# A nanobody interface on a Kosmotoga glutamine amidotransferase type-2 domain protein

## The covered surface

The target is a glutamine amidotransferase type-2 domain-containing protein from Kosmotoga, perhaps shown here as a single domain. The surface covered by the binder has three parts. One is helical, with small and greasy residues (G16, L17, L20) beside a basic patch (K23, R24, K28). The second is a set of strands carrying F40, Y42, V50 and F51. Between them runs a loop, D59 to F64, rich in proline and exposed backbone.

Target sequence: MCRMLAVKSETLTDPGLYFLALKRMAEKGLRSPHGDGFGFAYSTGNEYGVFKSLKHIWDYAPPFMEINLGIFHARKASPGYALNLHHVHPFVSEICPKTWLFAHNGTIHGIKTEGIIDSQYFFKIILEELMNNSPESALLEAAKKIENERKFSSLTCILSDLENIWVMKYCAEDTDKLHTLFYMEQEDVKIISSEPIDRYVDGGNIKNLRELNNREVIKI

The binder is a nanobody, numbered sequentially along the chain shown rather than by an antibody scheme.

Starting binder sequence: QVQLVESGGGLVQAGGTLKLSCAASGSSISTYGLAWYRQAPGKQRELVASIVTRTYNDYADSVKGRFTISKDNAENTLYLRMNSLKPEDTAVYYCKAELYPNFEILEYWGQGTQVTVSS

In silico complex, binder last:
């Protein structure tokens, strides 16, 4: 069970406040601490980057940069798993001509594929569905395939093609509070987060705060 | 590569004030994530303060209201003003610059400056 956050803005914005929100959420939020590594992926429209670390997110200062799009993930590994940098979210795939970014919060049981974790397996299924479907349909179809074959806690995820963000809440139980997502806005920034950010940072007025419904997909 | 040199530490009585400086060379600090850390004897290094945005800074709970982080891009220097110092603030203070190139987090540390607060 992890903490994650995504932002999108039509104008370049500084991700520092949103990084700080996730950092505080991971350190002091629901089911904290989430200190088994973190990742940050971003786009400026012309470039993208992905950063990962196995150190605690609260050991780092927020990045000082400008972005149009960002995906942040703070990991809490299940007990007994070795920590591995390539298992830290977000994941990237460069299927020509698109680059895809992906982050997942949840567990999928019974994955036996060598060298990858359940979230990377989920991403593979989504990439296959994207060949013939819109992103919204690809997310739902991938989730239905996994639901029909396996037990899971949550398939809640964030997907991006570097220009848009698609978000799906997909929990095994409708009452799941650990794998939910909230939509909110601050100025011209659209925000998706595991918990409302105004609990953690004072960045101005939050508007249109709502929790996603189970099985809901939105594009921001 | 950025090189960082801290100064301004020393011995001070409880309730006193110090201003730490972190002079940077080799690169402009304007593009780096910037923070102050400290390490007391026998303890892990901890984050004390960080620059978050142009108008917002973050502080450890133990120093809120007493410490102020700031930077001067023209002087290429990061600062930490420490007011109302307590014996538990005794530590080596380090500045850190972070850069986020593609697929990496590059960290640059100063050598540290000792702050000792007597009761």
């Amino acid at each position: 069970m992890c903490r994650m956050l995504a932002v999108k803005s039509e104008t370049l914005t500084d991700p520092g406040l949103y990084f700080l929100a996730l950092k505080r959420m991971a350190e002091k939020g629901l089911r904290s601490p989430h200190g088994d590594g973190f990742g940050f992926a971003y786009s400026t429209g012309n470039e993208y980057g992905v950063f990962k670390s196995l150190k605690h997110i609260w050991d780092y200062a927020p990045p000082f940069m400008e972005i149009n799009l960002g995906i942040f993930h703070a990991r809490k590994a299940s007990p007994g798993y070795a920590l591995n940098l390539h298992h830290v979210h977000p994941f990237v795939s460069e299927i020509c001509p698109k680059t895809w970014l992906f982050a997942h919060n949840g567990t999928i049981h019974g994955i036996k594929t060598e060298g990858i974790i359940d979230s990377q397996y989920f991403f593979k299924i989504i990439l296959e569905e994207l060949m013939n479907n819109s992103p919204e349909s690809a997310l739902l179809e991938a989730a239905k395939k996994i639901e029909n074959e396996r037990k899971f806690s949550s398939l809640t995820c964030i997907l991006s093609d570097l220009e848009n963000i698609w978000v799906m809440k997909y929990c095994a139980e409708d009452t799941d509070k650990l794998h939910t997502l909230f939509y909110m806005e601050q100025e011209d920034v659209k925000i998706i987060s595991s918990e409302p950010i105004d609990r953690y940072v004072d960045g101005g007025n939050i508007k249109n705060l709502r929790e996603l419904n189970n099985r809901e997909v939105i594009k921001i | 590569q950025v090189q960082l040199v801290e100064s301004g530490g020393g011995l001070v009585q409880a309730g006193g004030t110090l201003k730490l400086s972190c002079a940077a060379s080799g690169s402009s600090i304007s593009t780096y994530g910037l923070a102050w850390y400290r390490q007391a004897p026998g303890k892990q290094r901890e984050l004390v303060a960080s620059i978050v945005t142009r108008t917002y800074n973050d502080y450890a709970d133990s120093v809120k209201g007493r410490f102020t982080i700031s930077k001067d891009n023209a002087e290429n220097t990061l600062y930490l003003r420490m007011n109302s110092l307590k014996p538990e603030d005794t530590a080596v203070y380090y500045c850190k610059a972070e850069l986020y190139p593609n697929f990496e987090i590059l960290e640059y540390w100063g050598q540290g400056t000792q702050v000792t607060v007597s009761s």

In the starting model, CDR2 lies over the helices, CDR3 reaches the strands, and both approach the loop. Every structure here is a computer model, and every verdict on binding is calculated from such models, not measured in a laboratory.

## CDR2 over the helices

The first variant carries D58N. D58, in CDR2, packs against the target's L20 and forms salt bridges with its K23 and R24. Asparagine is nearly the same size but uncharged. The edit is disfavored by the calculation, and the working design stays as it is. The model does not settle where N58 points. A likely reason is the lost negative charge opposite two basic residues.

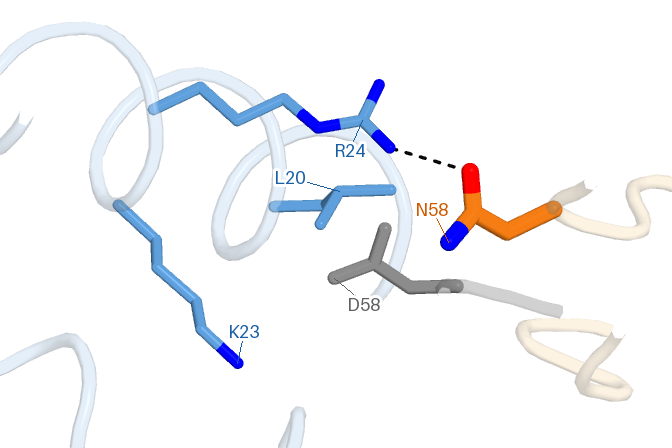
Close-up of D58N, with the old side chain gray, the new one orange, and target residues L20, K23 and R24 blue. Throughout, dashed lines are the polar contacts of just the one model drawn; some don't hold up in repeat predictions, and the text doesn't count them.

The next variant combines L34V in CDR1 with V52A in CDR2. L34 only grazes the target's A61, while V52 sits against G16, L20 and P62. Both edits shorten a nonpolar side chain. The pair scores below the working design and is not kept. Neither new side chain is placed reliably. Lost nonpolar contact may contribute, but the two edits are not separated.

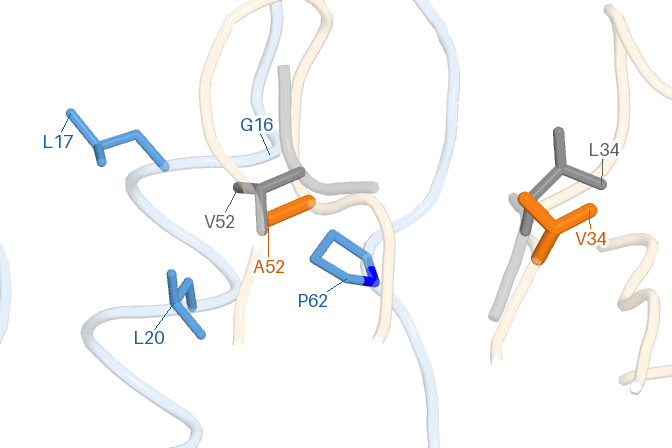
Close-up of V52A and L34V near target residues G16, L17, L20 and P62.

## The strands and the rim of the loop

F103L alters CDR3 where it runs beside a target strand. F103 pairs with V50 backbone to backbone, and its ring packs on the same residue. Leucine keeps the greasy character without the ring. In the prediction this variant comes out behind, so F103 remains. L103 has no dependable position in the model; the smaller, non-aromatic side chain perhaps covers V50 less well.

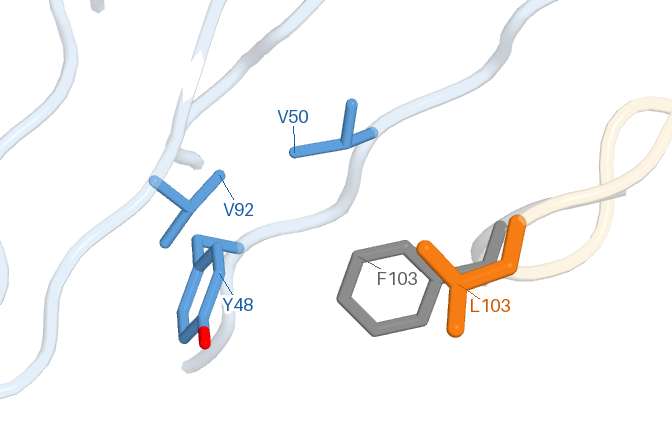
Close-up of F103L near target residues Y48, V50 and V92.

T31N exchanges one small polar residue for another in CDR1, where T31 just reaches the target's F64. The calculation sees practically no difference, and the working design is unchanged. N31 also just reaches F64. Elsewhere, the binder's N102 gains a hydrogen bond to Y42, while its E98 loses its contacts with Y60 and A61. The light contact at position 31 probably explains its tolerance.

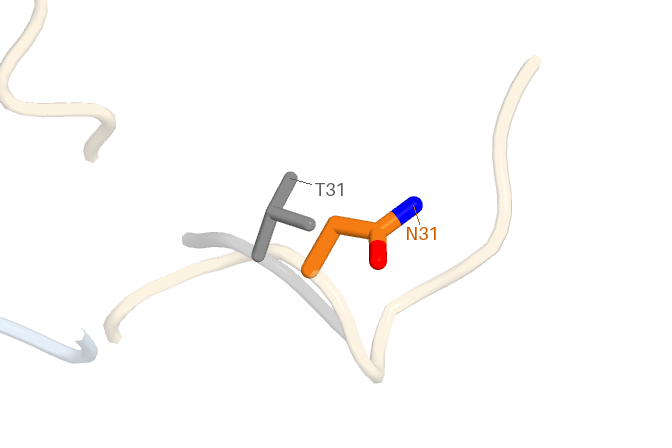
Close-up of T31N, with no target residue close enough to be drawn.

E107P falls near the end of CDR3. E107 forms a salt bridge with the target's K55, and it both packs on and hydrogen-bonds to Y60. Proline offers neither the charge nor a polar side chain. The modelled interaction gets weaker, and the edit is dropped. P107 is left without a trustworthy placement, and the loss of the acidic group is a plausible cause.

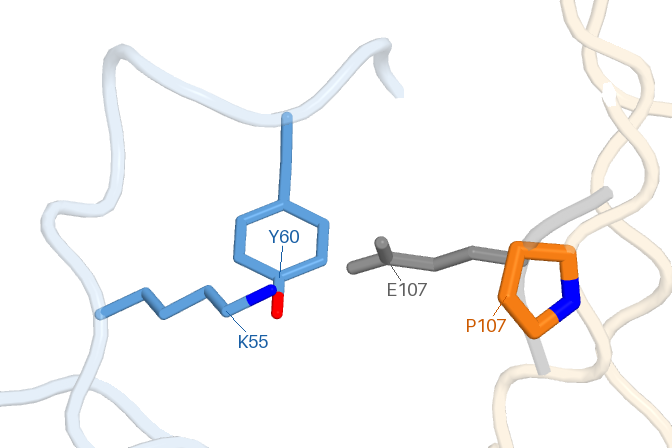
Close-up of E107P near target residues K55 and Y60.

## The proline-rich loop

Two edits come together here: G33S in CDR1 and E98I in CDR3. G33, which has no side chain, lies lightly against the target's P62 and F64. E98 packs on Y60 and hydrogen-bonds to the backbone of A61. The pair is strongly favored by the calculation, and both edits enter the working design. The S33 side chain now hydrogen-bonds to the backbone of P62 and F64, while I98 only skims A61. The binder's E107 loses its salt bridge with K55 and its packing on Y60. The serine's new hydrogen bonds may help, but nothing here divides the credit between the two edits.

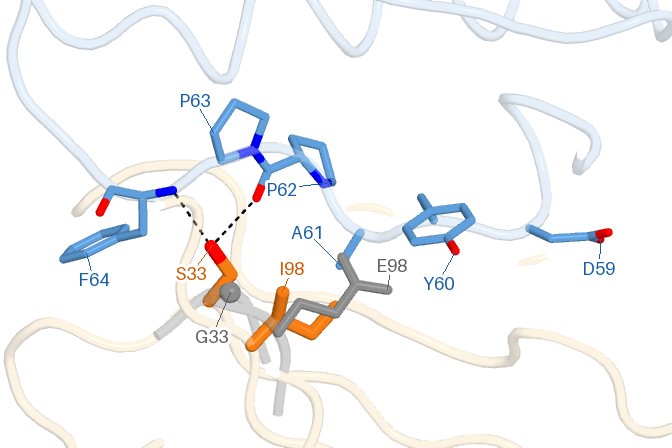
Close-up of G33S and E98I near target residues D59, Y60, A61, P62, P63 and F64.

S33Q then tests a longer polar side chain at the same CDR1 position, in place of the serine that bonds to the backbone of P62 and F64. It scores far below the working design, which keeps S33. The model gives no firm position for Q33. Glutamine can also form hydrogen bonds, so its extra bulk is the likelier problem.

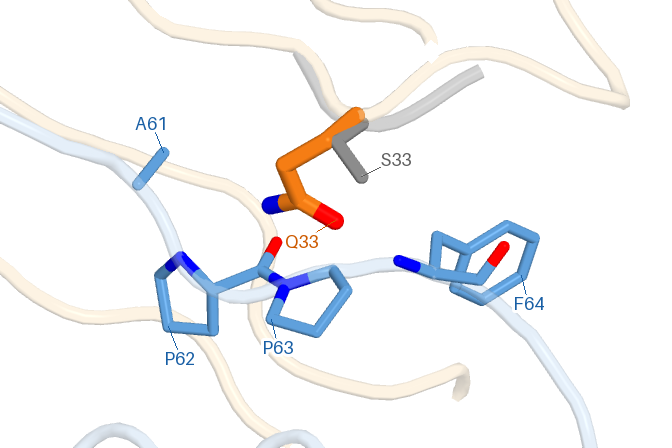
Close-up of S33Q near target residues A61, P62, P63 and F64.

The following variant joins R54Q in CDR2 to Y100K in CDR3. R54 makes slight contact with the target's F64. Y100 packs on P63 and hydrogen-bonds to the backbone of A61. One edit removes a positive charge, and the other replaces an aromatic ring with a flexible charged chain. Together they are heavily disfavored, and neither is carried forward. Both new side chains are poorly defined in the model. Losing the tyrosine's ring and hydroxyl could matter, though the blame cannot be assigned to either edit.

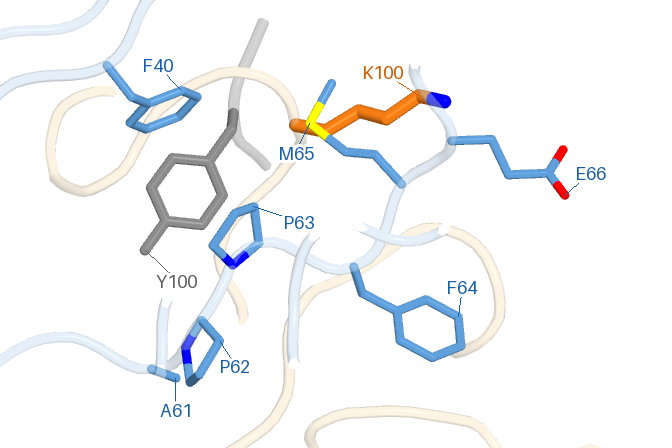
Close-up of Y100K, laid onto the earlier design's pose, near target residues F40, A61, P62, P63, F64, M65 and E66.

Y32M replaces an aromatic CDR1 residue that touches only the fringe of the target's F64. The variant comes out behind in the prediction, and Y32 stays. M32 meets F64 just as lightly. Other binder residues shift: T53 now packs on G16, I98 on Y60 and Y100 on M65, but D58 loses its salt bridge with K23 and D61 loses its own with K28. Those lost charge pairs may outweigh the gains.

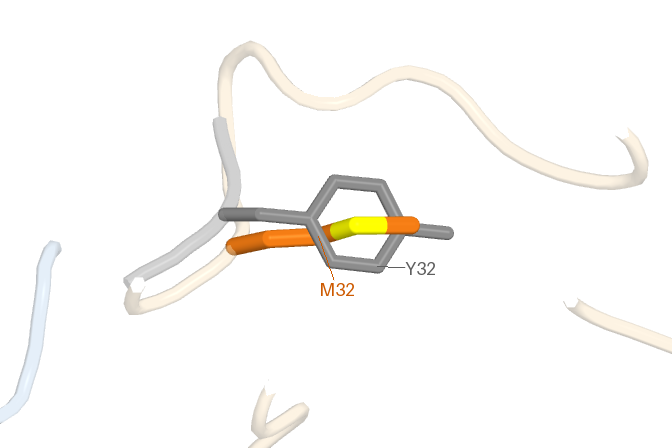
Close-up of Y32M, with no target residue close enough to be drawn.

## The helices again, and the CDR3 tyrosine

D58V returns to the CDR2 aspartate that packs on L20 and pairs with K23 and R24. Valine is nonpolar and cannot form a salt bridge. The calculation disfavors it by a wide margin, so D58 is retained. V58 has no well-defined position. As with asparagine, the missing negative charge is the simplest explanation.

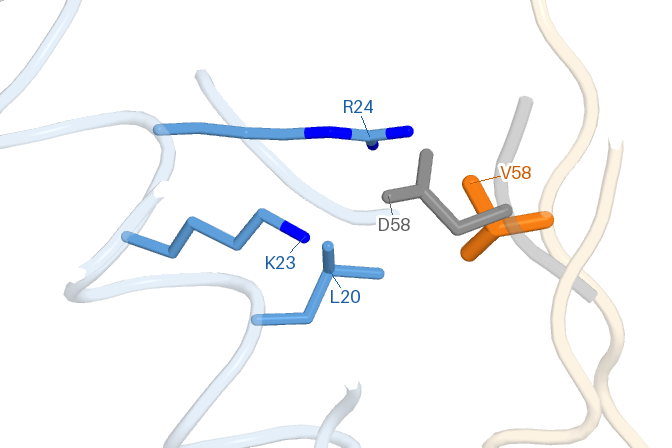
Close-up of D58V near target residues L20, K23 and R24.

V52H puts a larger, polar ring at the CDR2 position that rests on G16, L20 and P62. The modelled interaction becomes much weaker, and valine is kept. This happens even though H52 packs on D14 and G16 and hydrogen-bonds to D14 and to the backbone of P63. The histidine is perhaps too large for a site that valine fills, and its new polar contacts do not compensate.

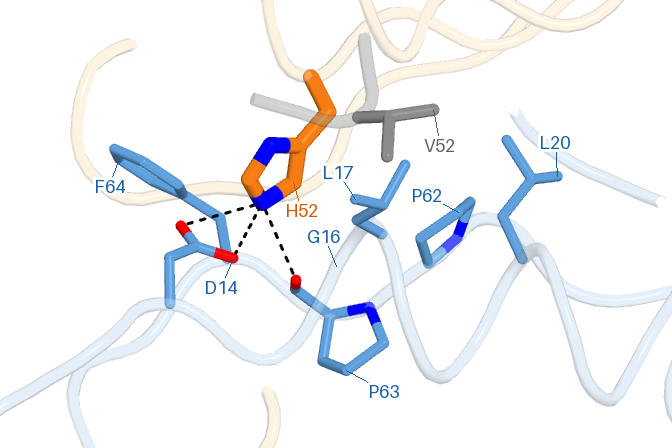
Close-up of V52H near target residues D14, G16, L17, L20, P62, P63 and F64.

Y100W exchanges one CDR3 aromatic for a bigger one. Y100 packs on P63 and hydrogen-bonds to the backbone of A61. The variant scores below the working design, and the tyrosine stays. W100 packs broadly, on F40, F51, P63 and M65, but shows no hydrogen bond to A61. Losing the tyrosine's hydroxyl may therefore cost more than the added packing returns.

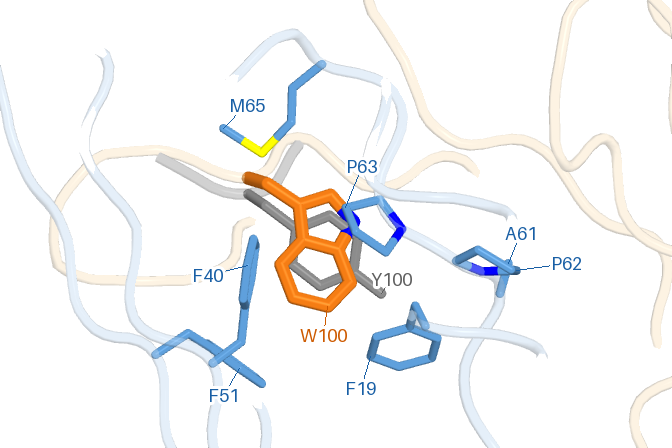
Close-up of Y100W near target residues F19, F40, F51, A61, P62, P63 and M65.

V52L makes a modest nonpolar enlargement where V52 meets G16, L20 and P62. The outcome is a large loss in the prediction, and the edit is not adopted. L52 touches those same three residues. The binder's R54 gains packing on E66, and E107 regains its contacts with K55 and Y60, yet Y56 no longer packs on L17 or L20. The added size may crowd this neighbor.

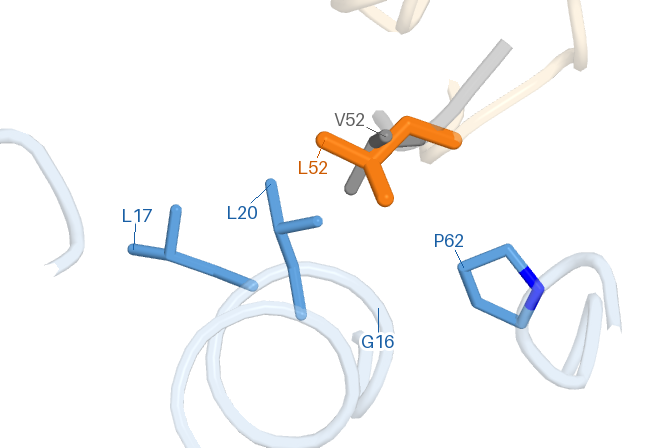
Close-up of V52L near target residues G16, L17, L20 and P62.

V52F goes further, setting an aromatic ring against G16, L20 and P62. It too falls far behind the working design, which keeps V52. F52 preserves the three contacts and E107 again packs on Y60, but S33 loses its hydrogen bond to the backbone of F64 and Y56 its packing on L20. Excess bulk again seems the likeliest cause.

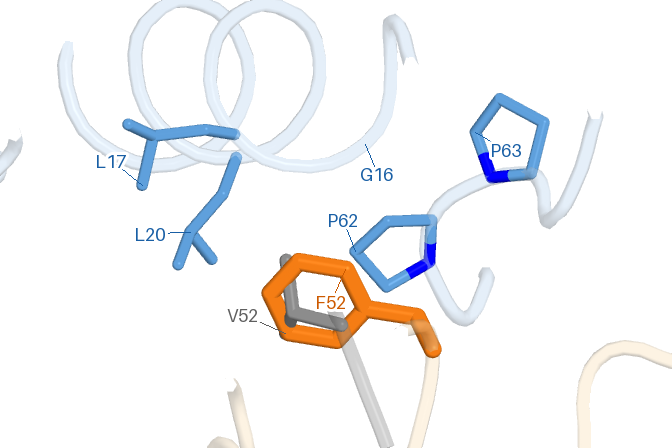
Close-up of V52F near target residues G16, L17, L20, P62 and P63.

## CDR3 along the strands

P101A changes a CDR3 residue that brushes the target's Y42. Alanine is smaller and lacks proline's ring. The variant is favored by the calculation, and A101 joins the working design. A101 itself makes only slight contact with F51. Around it, T53 packs on G16, I105 packs on F38, and E107 regains its salt bridge with K55. Relief from proline's rigidity might permit these shifts.

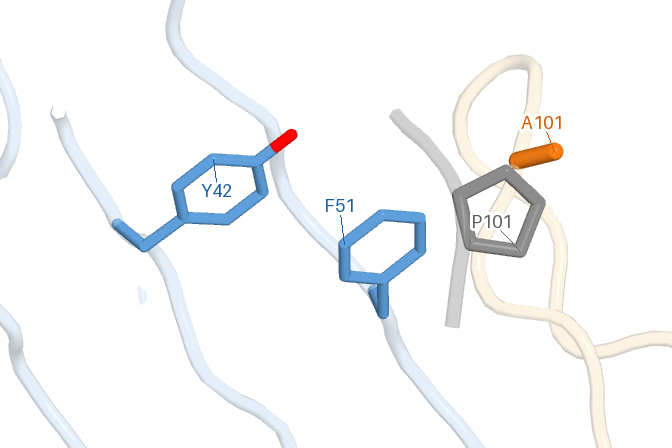
Close-up of P101A near target residues Y42 and F51.

T31N is tried again in this changed background, with T31 still lightly touching F64. Once more the prediction hardly moves, and threonine stays. N31 makes the same slight contact, in keeping with a position at the margin of the interface.

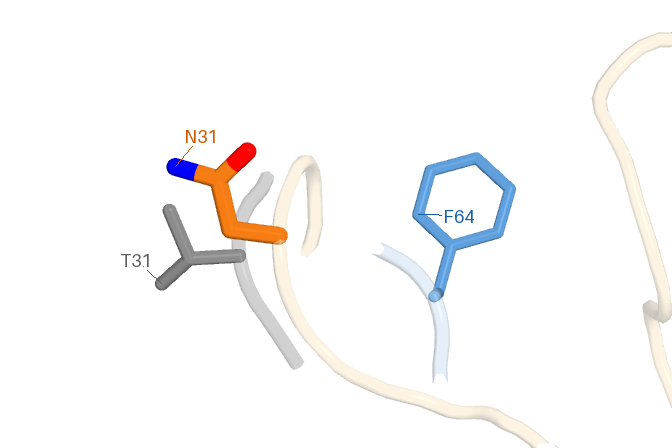
Close-up of T31N near target residue F64.

I105T replaces a nonpolar CDR3 side chain, packed on F38, F51 and Y60, with a smaller one bearing a hydroxyl. This variant comes out ahead, and T105 is carried forward. T105 keeps only the packing on F51. The binder's F103 also loses contact with G49, and E107 loses its salt bridge with K55. These contacts do not explain the gain.

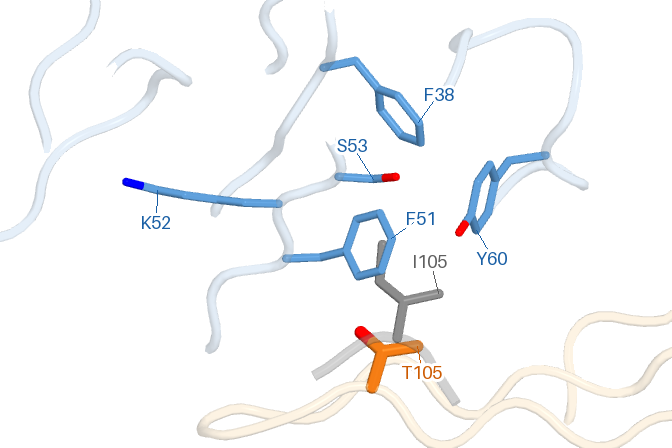
Close-up of I105T near target residues F38, F51, K52, S53 and Y60.

The overall best is thus the working design with G33S, E98I, P101A and I105T, which scores far above the start in the prediction.

Final binder sequence: QVQLVESGGGLVQAGGTLKLSCAASGSSISTYSLAWYRQAPGKQRELVASIVTRTYNDYADSVKGRFTISKDNAENTLYLRMNSLKPEDTAVYYCKAILYANFETLEYWGQGTQVTVSS

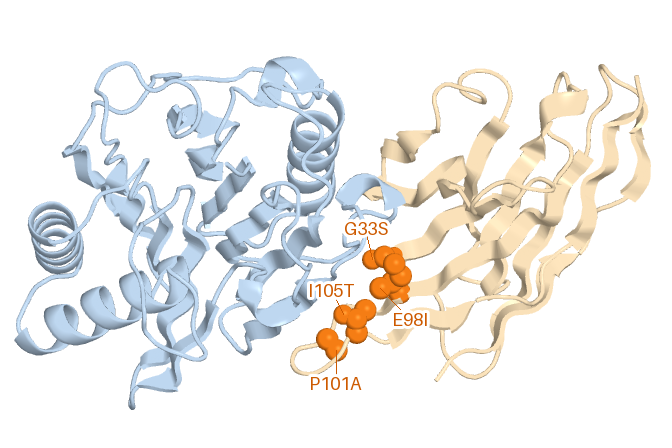
The whole final complex, with the target pale blue, the binder pale orange, and the side chains that differ from the start shown as orange spheres.

## What this target wants from a binder

Over the helices, the predictions favor an acid at position 58, facing K23 and R24; both uncharged replacements fare worse. Position 52 favors valine against G16 and P62. Larger side chains fare much worse there, even when they keep its contacts or add hydrogen bonds. Alanine also does poorly, but only alongside L34V.

At the loop, position 33 favors a small hydrogen-bonding residue. Serine is clearly preferred to glutamine, while its advantage over glycine is entangled with E98I. Position 100 favors tyrosine, which combines a ring for packing with a hydroxyl for the backbone of A61; tryptophan supplies only the packing.

Along the strands, phenylalanine is favored over leucine at 103, alanine over proline at 101, and threonine over isoleucine at 105. E107 is favored over proline, with its contact to Y60 more persistent than its salt bridge to K55. In CDR1, Y32 is worth keeping despite its slight contact, whereas position 31 accepts threonine or asparagine.

The predictions advise against removing the acid that faces the basic patch, enlarging position 52, or giving up the tyrosine hydroxyl for more surface. They also warn against counting contacts alone: some variants gain them and fall behind, while I105T loses several and comes out ahead.